Antibody Fv variants against human carboxypeptidase Z

Target, human carboxypeptidase Z (CPZ): NPAGECHRPPAADSATCVDLQLRTCSDAAYNHTTFPNLLQHRSWEVVEASSEYILLSVLHQLLEGQCNPDLRLLGCAVLAPRCEGGWVRRPCRHICEGLREVCQPAFDAIDMAWPYFLDCHRYFTREDEGCYDP

Starting Fv, numbered sequentially along each chain: VH: QVQLVQSGAEVKKPGATVKISCKVSGGTFSYYAMHWVQQAPGKGLEWMGYIIPIFGTAFYDPKFQGRVTITADTSTDTAYMELSSLRSEDTAVYYCARGDYGFLYSEGMDVWGQGTLVTVSS VL: DIVMTQSPDSLAVSLGERATINCKSSQSVLYSKNNKNYLAWYQQKPGQPPKLLIYWASTRESGVPDRFSGSGSGTDFTLTISSLQAEDVAVYYCQQYLSPWTFGQGTKLEQL

Structure prediction before any mutation:
């Protein structure tokens, strides 16, 4: 991306951008997203009923403020991926990996596994493939 | 309109287990947090834990972890709190309370059950 | 754990006069990204469950009379009853819900 912000998206990521409407993600740095999201949810109703969204909505309290807002916003980037100019932008893998390293002790303290939908290799892309810092 | 109705008072011996129910009527059960709060006689309110029924996993204050189990049955719109290895200091009124679960939009515990007195005596 | 401390433990106020209850938290309950104080107030009359009065420090719950108001930010909060009514005799609790949920010890309000 010559502009430095338009990381080369995967060829299949052309999309119609819609307004972000998730209350748990209202402090995200972007205002537009798309459906389906990275977990293949197809509507706000489906996202808001999902266990993934519910967990993100309570993470701050469960982790006693540790890792937030960065961890919650990372999850927001999976459930409501940034959409700009018809292109979906995925969050950077190294941000996920860094947060996991720092935040794993907080999850261990409450005997909770790292959430499956924050798998750093499955939902996050390398910098050379186009990504952004959530 | 939304009502939380709890099961009746109980008298228990030390070492026993009590299970209290909290039935929601006139409103949504699955998508709200159901909190449990202990109030010993003449004392203040202490948060015990909660469950979001659609999520299915309960979360506990460390003070009660290991002795309390909170569950929910979405087919009957009923939450349960079970307290084991009862001690005399567990004599208290136990409340269930409903609130929004989301960190950015939670507005406190807006609906409360009537309370259930549990008396632990030898 | 964020410790909530109320003052006074009890007070007596004549009907029609102002009652003021203070609440202090051991850590700020202000979340900077949304600029909201995660502070609630509850009223509990004898033999009854608590009733939510105020959330986000100053927002009255539906159906709560105008004489109840909340103020403050960060670590210092106040519940004010501008003109005490007989039905306001109760114990009042503050509560933080930023991390996780902690109640103050309560303040007993009595009619003088």
């Amino acid at each position: 991306n010559p502009a430095g912000e338009c990381h080369r998206p995967p060829a299949a990521d052309s999309a119609t951008c819609v307004d972000l409407q998730l209350r748990t993600c209202s402090d995200a740095a972007y205002n537009h997203t798309t459906f389906p999201n990275l977990l293949q949810h197809r509507s706000w109703e489906v996202v808001e009923a999902s266990s993934e969204y519910i967990l993100l909505s309570v993470l701050h309290q469960l982790l006693e403020g540790q890792c937030n807002p960065d961890l919650r916003l990372l999850g927001c980037a999976v459930l409501a991926p940034r959409c700009e100019g018809g292109w979906v932008r995925r969050p950077c893998r190294h941000i996920c990996e860094g947060l996991r390293e720092v935040c794993q002790p907080a999850f261990d303290a409450i005997d909770m596994a790292w959430p499956y939908f924050l798998d750093c290799h499955r939902y996050f892309t390398r910098e050379d493939e186009g990504c952004y810092d959530p | 309109q939304v009502q939380l109705v709890q099961s009746g008072a109980e008298v228990k011996k030390p070492g026993a287990t009590v299970k209290i129910s909290c039935k929601v009527s006139g409103g949504t059960f699955s998508y709200y947090a159901m909190h449990w709060v202990q109030q010993a006689p003449g004392k203040g309110l202490e948060w015990m834990g909660y469950i979001i029924p659609i999520f299915g996993t309960a979360f506990y204050d460390p003070k009660f972890q290991g002795r309390v189990t909170i569950t929910a049955d979405t087919s009957t719109d009923t939450a349960y709190m079970e307290l084991s290895s009862l001690r005399s200091e567990d004599t208290a009124v136990y409340y269930c309370a409903r609130g929004d679960y989301g960190f950015l939009y939670s507005e406190g515990m807006d609906v409360w059950g009537q309370g259930t007195l549990v008396t632990v005596s030898s | 754990d964020i410790v909530m401390t109320q003052s006074p433990d009890s007070l007596a106020v004549s009907l029609g006069e102002r009652a003021t209850i203070n609440c202090k938290s051991s850590q700020s309950v202000l979340y900077s990204k949304n600029n909201k104080n995660y502070l609630a107030w509850y009223q509990q009359k004898p033999g009854q469950p608590p009733k939510l009065l105020i959330y986000w420090a100053s927002t009255r719950e539906s159906g709560v009379p105008d004489r109840f108001s909340g103020s403050g930010s960060g670590t210092d909060f106040t519940l004010t009853i501008s003109s005490l009514q007989a039905e306001d005799v109760a114990v009042y609790y503050c509560q933080q819900y930023l991390s996780p949920w902690t109640f103050g010890q309560g303040t007993k309000l009595e009619q003088l």

Every structure and binding effect here is a computer prediction, not a measurement.

Variant 1. Problem: Heavy-chain Y31 rests against target A49, and the backbone of light-chain Y97 hydrogen-bonds to target Q61. What comes of heavy-chain Y31->F + light-chain Y97->S? Solution: Predicted binding is far weaker, so the starting design remains the incumbent. No reliable pose emerges to explain why. One edit removes a hydroxyl and the other an aromatic ring, and either or both could be responsible.

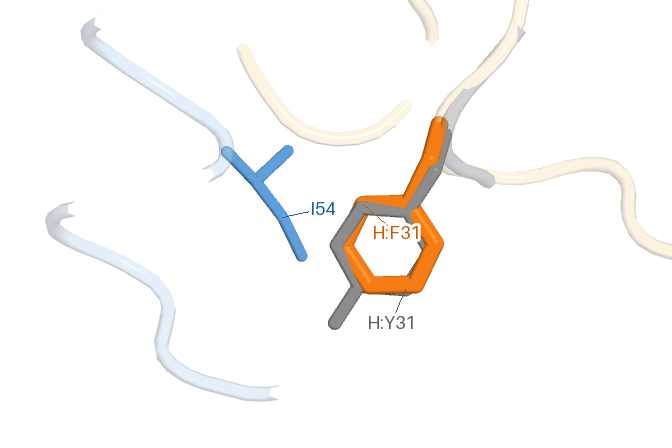
Heavy-chain Y31->F near target I54, with the old binder laid onto the new pose, the old side chain gray, the new one orange and the target blue. Throughout, dashed lines are the polar contacts of just the one model drawn; a bond that most other predictions lack is treated as absent in the text.

Variant 2. Problem: Heavy-chain S106 has no steady partner on the target, while light-chain L98 lies against target H60. How does heavy-chain S106->D + light-chain L98->Y fare? Solution: It outperforms the incumbent in silico, and both edits carry forward. Light-chain Y98 still meets target H60 and adds a hydrogen bond from its own backbone, while heavy-chain D106 finds no steady contact. Elsewhere, heavy-chain L104 reaches target D27 and R72, though light-chain Y97 loses its bond to target Q61. A better fit around target H60 may contribute, but neither edit can be credited alone.

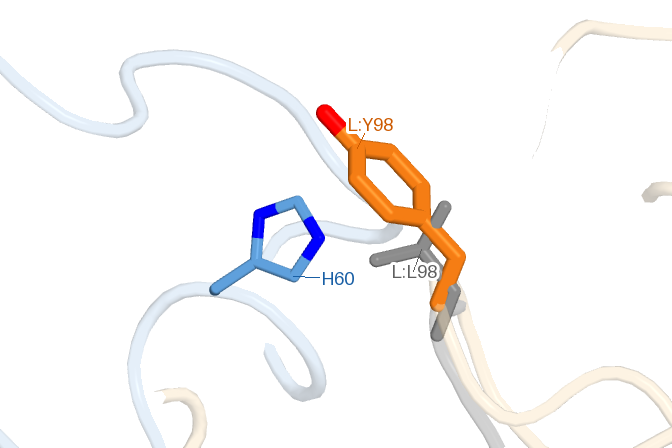
Light-chain L98->Y beside target H60.

Variant 3. Problem: Heavy-chain D100 forms a salt bridge with target R23, and light-chain Y98 touches and hydrogen-bonds to target H60. What follows from heavy-chain D100->N + light-chain Y98->L? Solution: The variant underperforms the incumbent by a wide margin in silico and is dropped. It cannot be placed on the target with confidence. Asparagine keeps aspartate's shape without its charge, so losing the salt bridge is a plausible cause, although the return to leucine may also matter.

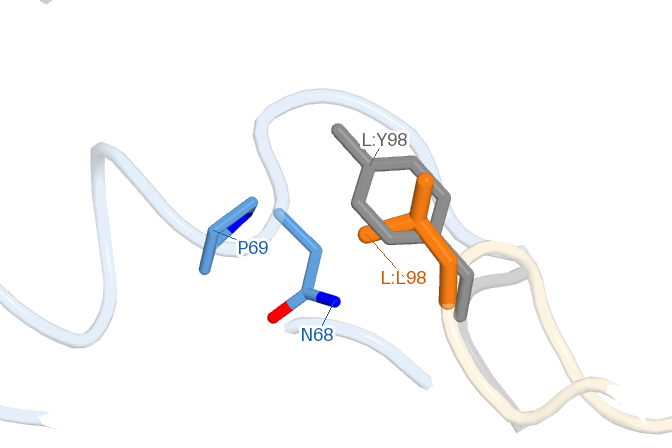
Light-chain Y98->L with target N68 and P69, the old binder superimposed on the new pose.

Variant 4. Problem: Heavy-chain G102 only grazes target S57. What does G102->E do? Solution: Predicted binding is weaker, and the incumbent stays. The glutamate's backbone hydrogen-bonds to target R23, and the antibody adopts a different pose. The side chain may be too long to fit the previous arrangement.

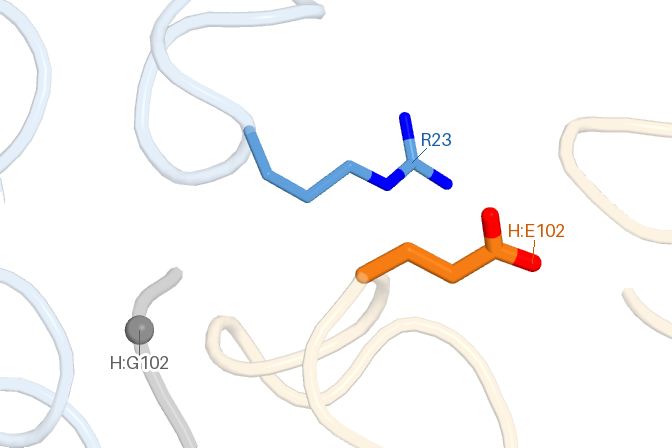
Heavy-chain G102->E with target R23, the old binder superimposed on the new pose.

Variant 5. Problem: With the same glycine brushing target S57, how does heavy-chain G102->L compare? Solution: Predicted binding is much weaker than the incumbent's, and the edit is discarded. There is no dependable pose from which to read contacts. A branched, nonpolar side chain probably fits poorly among the polar target residues nearby.

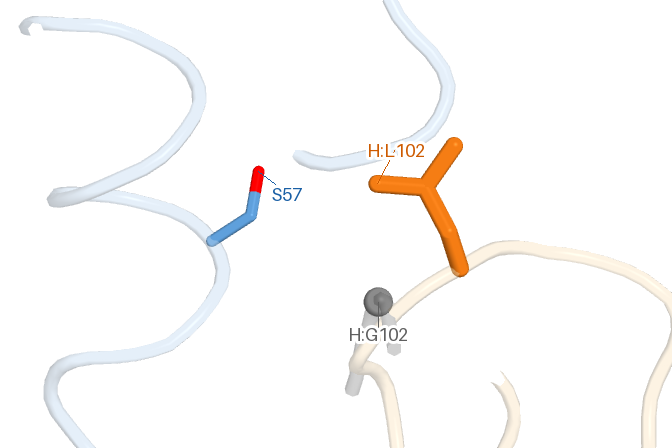
Heavy-chain G102->L beside target S57.

Variant 6. Problem: Methionine is unbranched and more flexible than leucine. What happens with heavy-chain G102->M, again replacing the glycine that skims target S57? Solution: It underperforms severely in silico, leaving the incumbent in place. The pose is again uncertain. Flexibility apparently does not make up for length and nonpolar character here.

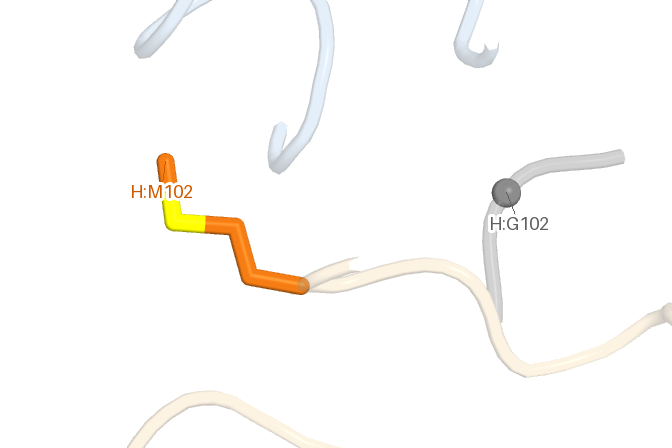
Heavy-chain G102->M, the old binder superimposed on the new pose, with no target residue near enough to draw.

Variant 7. Problem: Aspartate carries glutamate's charge on a side chain one carbon shorter. What does heavy-chain G102->D make of the glycine's faint contact with target S57? Solution: Predicted binding is stronger, and this variant becomes the incumbent. The aspartate sits against target R23 and S57, forms a salt bridge with that arginine and hydrogen-bonds to target T24. Heavy-chain Y105 gains hydrogen bonds to target S26 and the target R23 backbone, while some contacts with target D27 disappear. Taken together, the edits at this position suggest that both charge and length count: a short acid seems to reach its partners without displacing the loop.

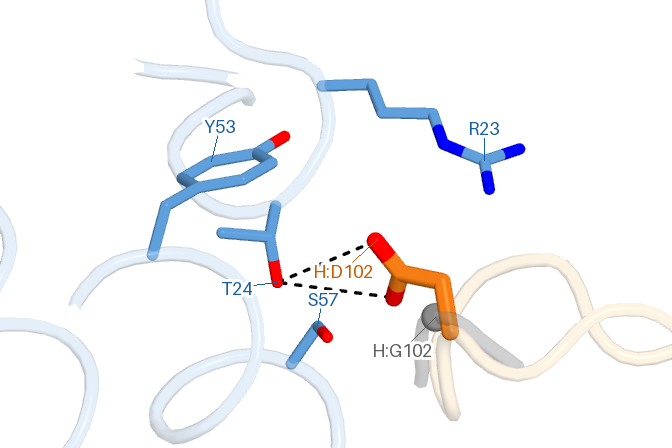
Heavy-chain G102->D among target R23, T24, Y53 and S57.

Variant 8. Problem: Heavy-chain Y50 makes only glancing contact with target V58 and L62. What is the effect of Y50->H? Solution: Predicted binding is about the same, so the incumbent is retained. The histidine leans on target Q61. Heavy-chain F55 trades target I54 for V58, L62 and M112, and heavy-chain F59 leaves target L62. The gains and losses probably cancel.

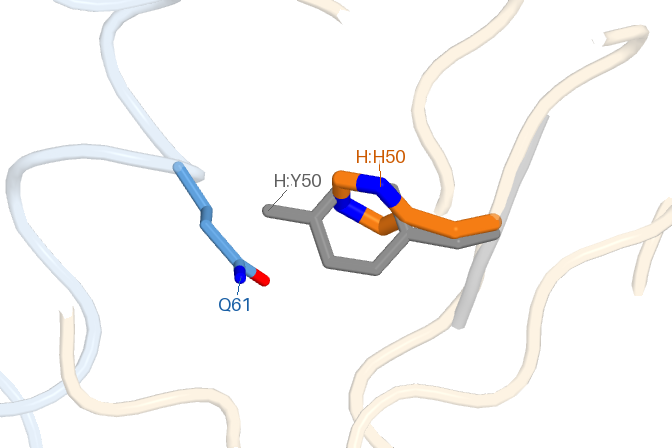
Heavy-chain Y50->H with target Q61, the old binder superimposed on the new pose.

Variant 9. Problem: Heavy-chain F103 lies against target H60 and Q61, and its backbone hydrogen-bonds to that of target S57. How does F103->L fare? Solution: The variant underperforms in silico, and the incumbent keeps its phenylalanine. Of those partners, leucine retains only target H60, and neighbouring heavy-chain Y101 and D102 lose packing against target I54 and R23, respectively. Heavy-chain Y50 gains contacts with target Q61, apparently too little to compensate. The broad, flat ring may help seat the whole CDR-H3 loop.

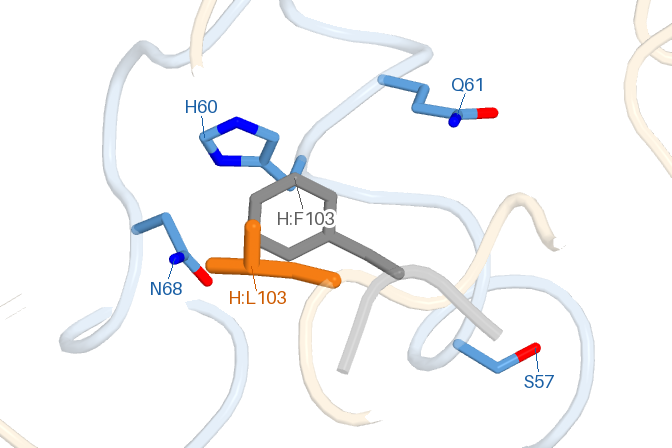
Heavy-chain F103->L among target S57, H60, Q61 and N68.

Variant 10. Problem: Heavy-chain Y50 still scarcely reaches target V58 and L62. What comes of Y50->K, which introduces a positive charge? Solution: It roughly ties the incumbent in silico and is not kept. The lysine hydrogen-bonds to target Q61, while heavy-chain F55 again moves from target I54 toward V58 and L62. Positive charge alone seems insufficient to improve this position.

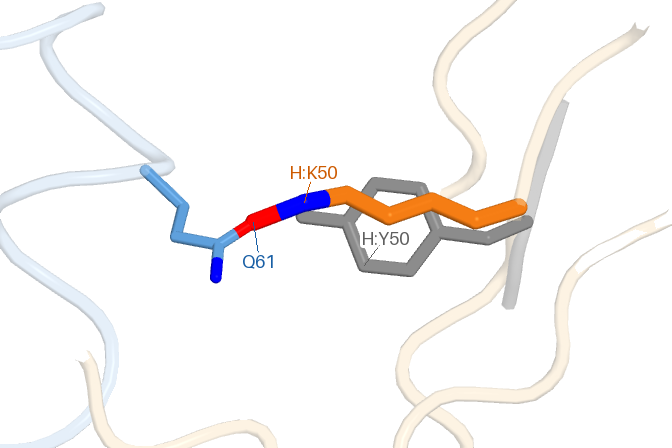
Heavy-chain Y50->K with target Q61, the old binder superimposed on the new pose.

Variant 11. Problem: Arginine spreads its charge over a flat guanidinium group. What does heavy-chain Y50->R do in place of the tyrosine that grazes target V58 and L62? Solution: This variant outperforms the incumbent in silico and replaces it. The arginine hydrogen-bonds to the backbone of target Q61 and L62 and forms a salt bridge with target E64. The pose shifts, taking heavy-chain I52 from target I54 to Q61 and L62. Guanidinium can donate hydrogen bonds across a wider span than lysine's amine and reaches farther than histidine, which probably suits the exposed carbonyls at the end of this target helix.

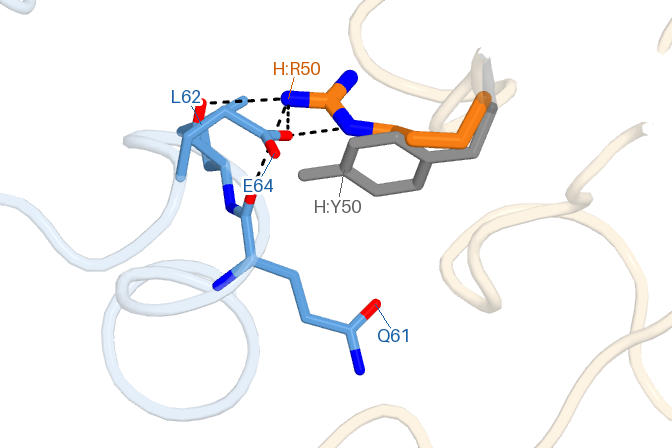
Heavy-chain Y50->R with target Q61, L62 and E64, the old binder superimposed on the new pose.

Variant 12. Problem: Heavy-chain F59 rests on target E64, and light-chain S99 lightly touches target H60 and E64. What follows from heavy-chain F59->Y + light-chain S99->N? Solution: Predicted binding is essentially unchanged, and neither edit carries forward. Both new residues lie against target E64, and the asparagine hydrogen-bonds to target H60. Meanwhile, heavy-chain F103 loses target N68 and light-chain K33 loses target D27. The added bond may merely offset those losses, or the cost of taking polar groups out of water.

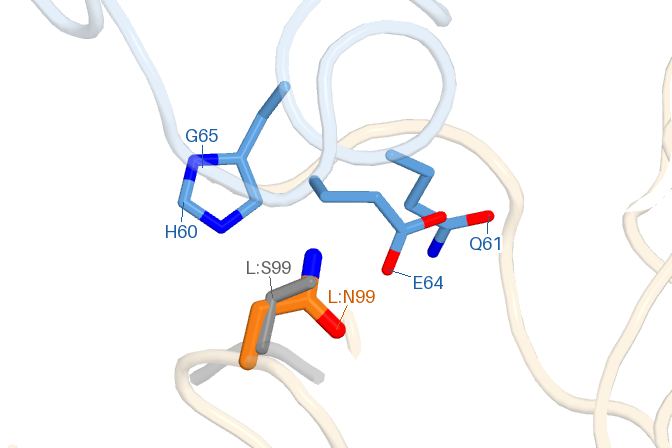
Light-chain S99->N among target H60, Q61, E64 and G65.

Variant 13. Problem: Target E64 is in contact with heavy-chain F59 and just within reach of light-chain P100. How does heavy-chain F59->R + light-chain P100->R compare? Solution: Predicted binding is stronger, making this the incumbent. Both arginines form salt bridges with target E64, while heavy-chain R50 gives up its own. Heavy-chain R59 also touches target I110 and hydrogen-bonds to the backbone of target A109. Light-chain R100 meets target Q66 and bonds backbone to backbone with target E64. Engaging this acidic residue from both chains likely helps, though each edit's share is unknown.

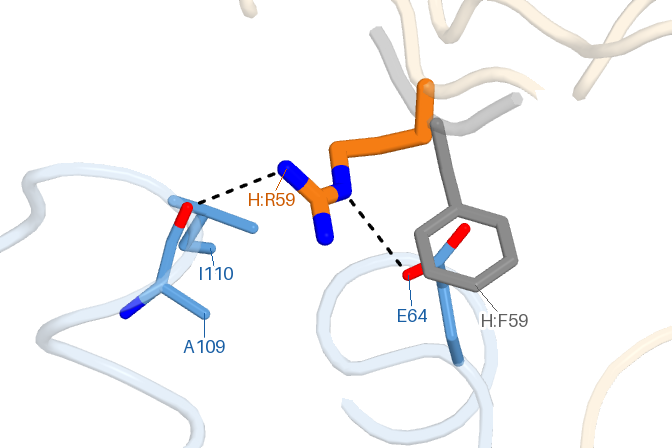
Heavy-chain F59->R among target E64, A109 and I110.

Variant 14. Problem: Heavy-chain F55 covers target L55, V58, L62 and M112, and heavy-chain Y101 sits on target S57 and V58. What happens with heavy-chain F55->L + heavy-chain Y101->L? Solution: The pair greatly underperforms in silico, and the incumbent stands. Heavy-chain L55 holds only target L62, while heavy-chain L101 touches target V58 and Q61. Heavy-chain R50 and R59 also lose their hydrogen bonds to the backbone of target L62 and A109, respectively. Leucines probably cover this largely nonpolar surface less well than rings do, but the loss cannot be assigned to either edit alone.

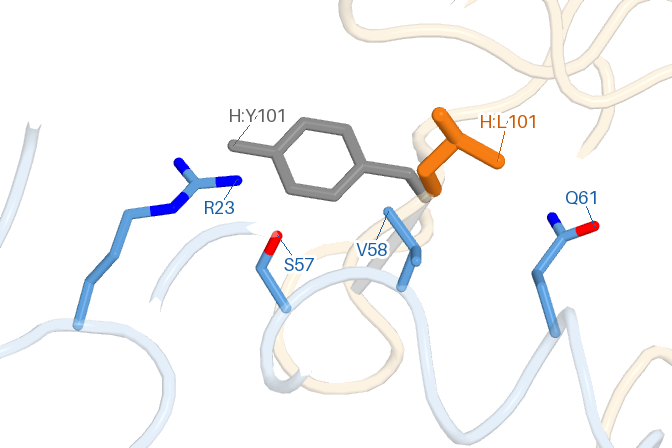
Heavy-chain Y101->L among target R23, S57, V58 and Q61.

The best design overall is variant 13, whose predicted binding is far stronger than the starting design's and whose interface is modelled with confidence. It carries heavy-chain Y50->R + F59->R + G102->D + S106->D and light-chain L98->Y + P100->R.

Final Fv: VH: QVQLVQSGAEVKKPGATVKISCKVSGGTFSYYAMHWVQQAPGKGLEWMGRIIPIFGTARYDPKFQGRVTITADTSTDTAYMELSSLRSEDTAVYYCARGDYDFLYDEGMDVWGQGTLVTVSS VL: DIVMTQSPDSLAVSLGERATINCKSSQSVLYSKNNKNYLAWYQQKPGQPPKLLIYWASTRESGVPDRFSGSGSGTDFTLTISSLQAEDVAVYYCQQYYSRWTFGQGTKLEQL

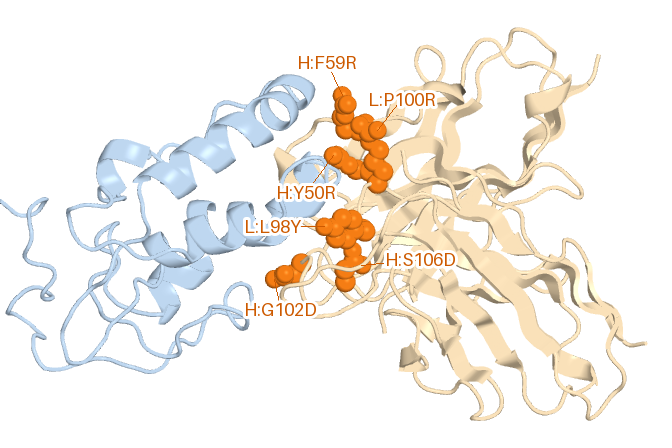
The whole final complex, with the target pale blue, the binder pale orange and the side chains that differ from the start as orange spheres.

What, then, does CPZ want from a binder? Near target R23, the predictions favor short acidic side chains at heavy-chain 100 and 102. Around target Q61, L62 and E64, they favor arginines: heavy-chain 50 for the backbone, and heavy-chain 59 with light-chain 100 for the acid. Along the helix between these sites, they favor aromatic rings, with heavy-chain F55 and Y101 around target V58 and heavy-chain F103 against target H60. Light-chain Y98 and heavy-chain D106, adopted together, hydrogen-bond to target H60 and Q61, respectively, in the final model. The evidence is clearest for heavy-chain R50, D102 and F103, each tested alone; the rest comes from paired edits.

The predictions disfavor long or nonpolar side chains at heavy-chain 102 and leucine in place of the interface rings. They also argue against neutralizing heavy-chain D100 while removing light-chain Y98, and against combining heavy-chain F31 with light-chain S97.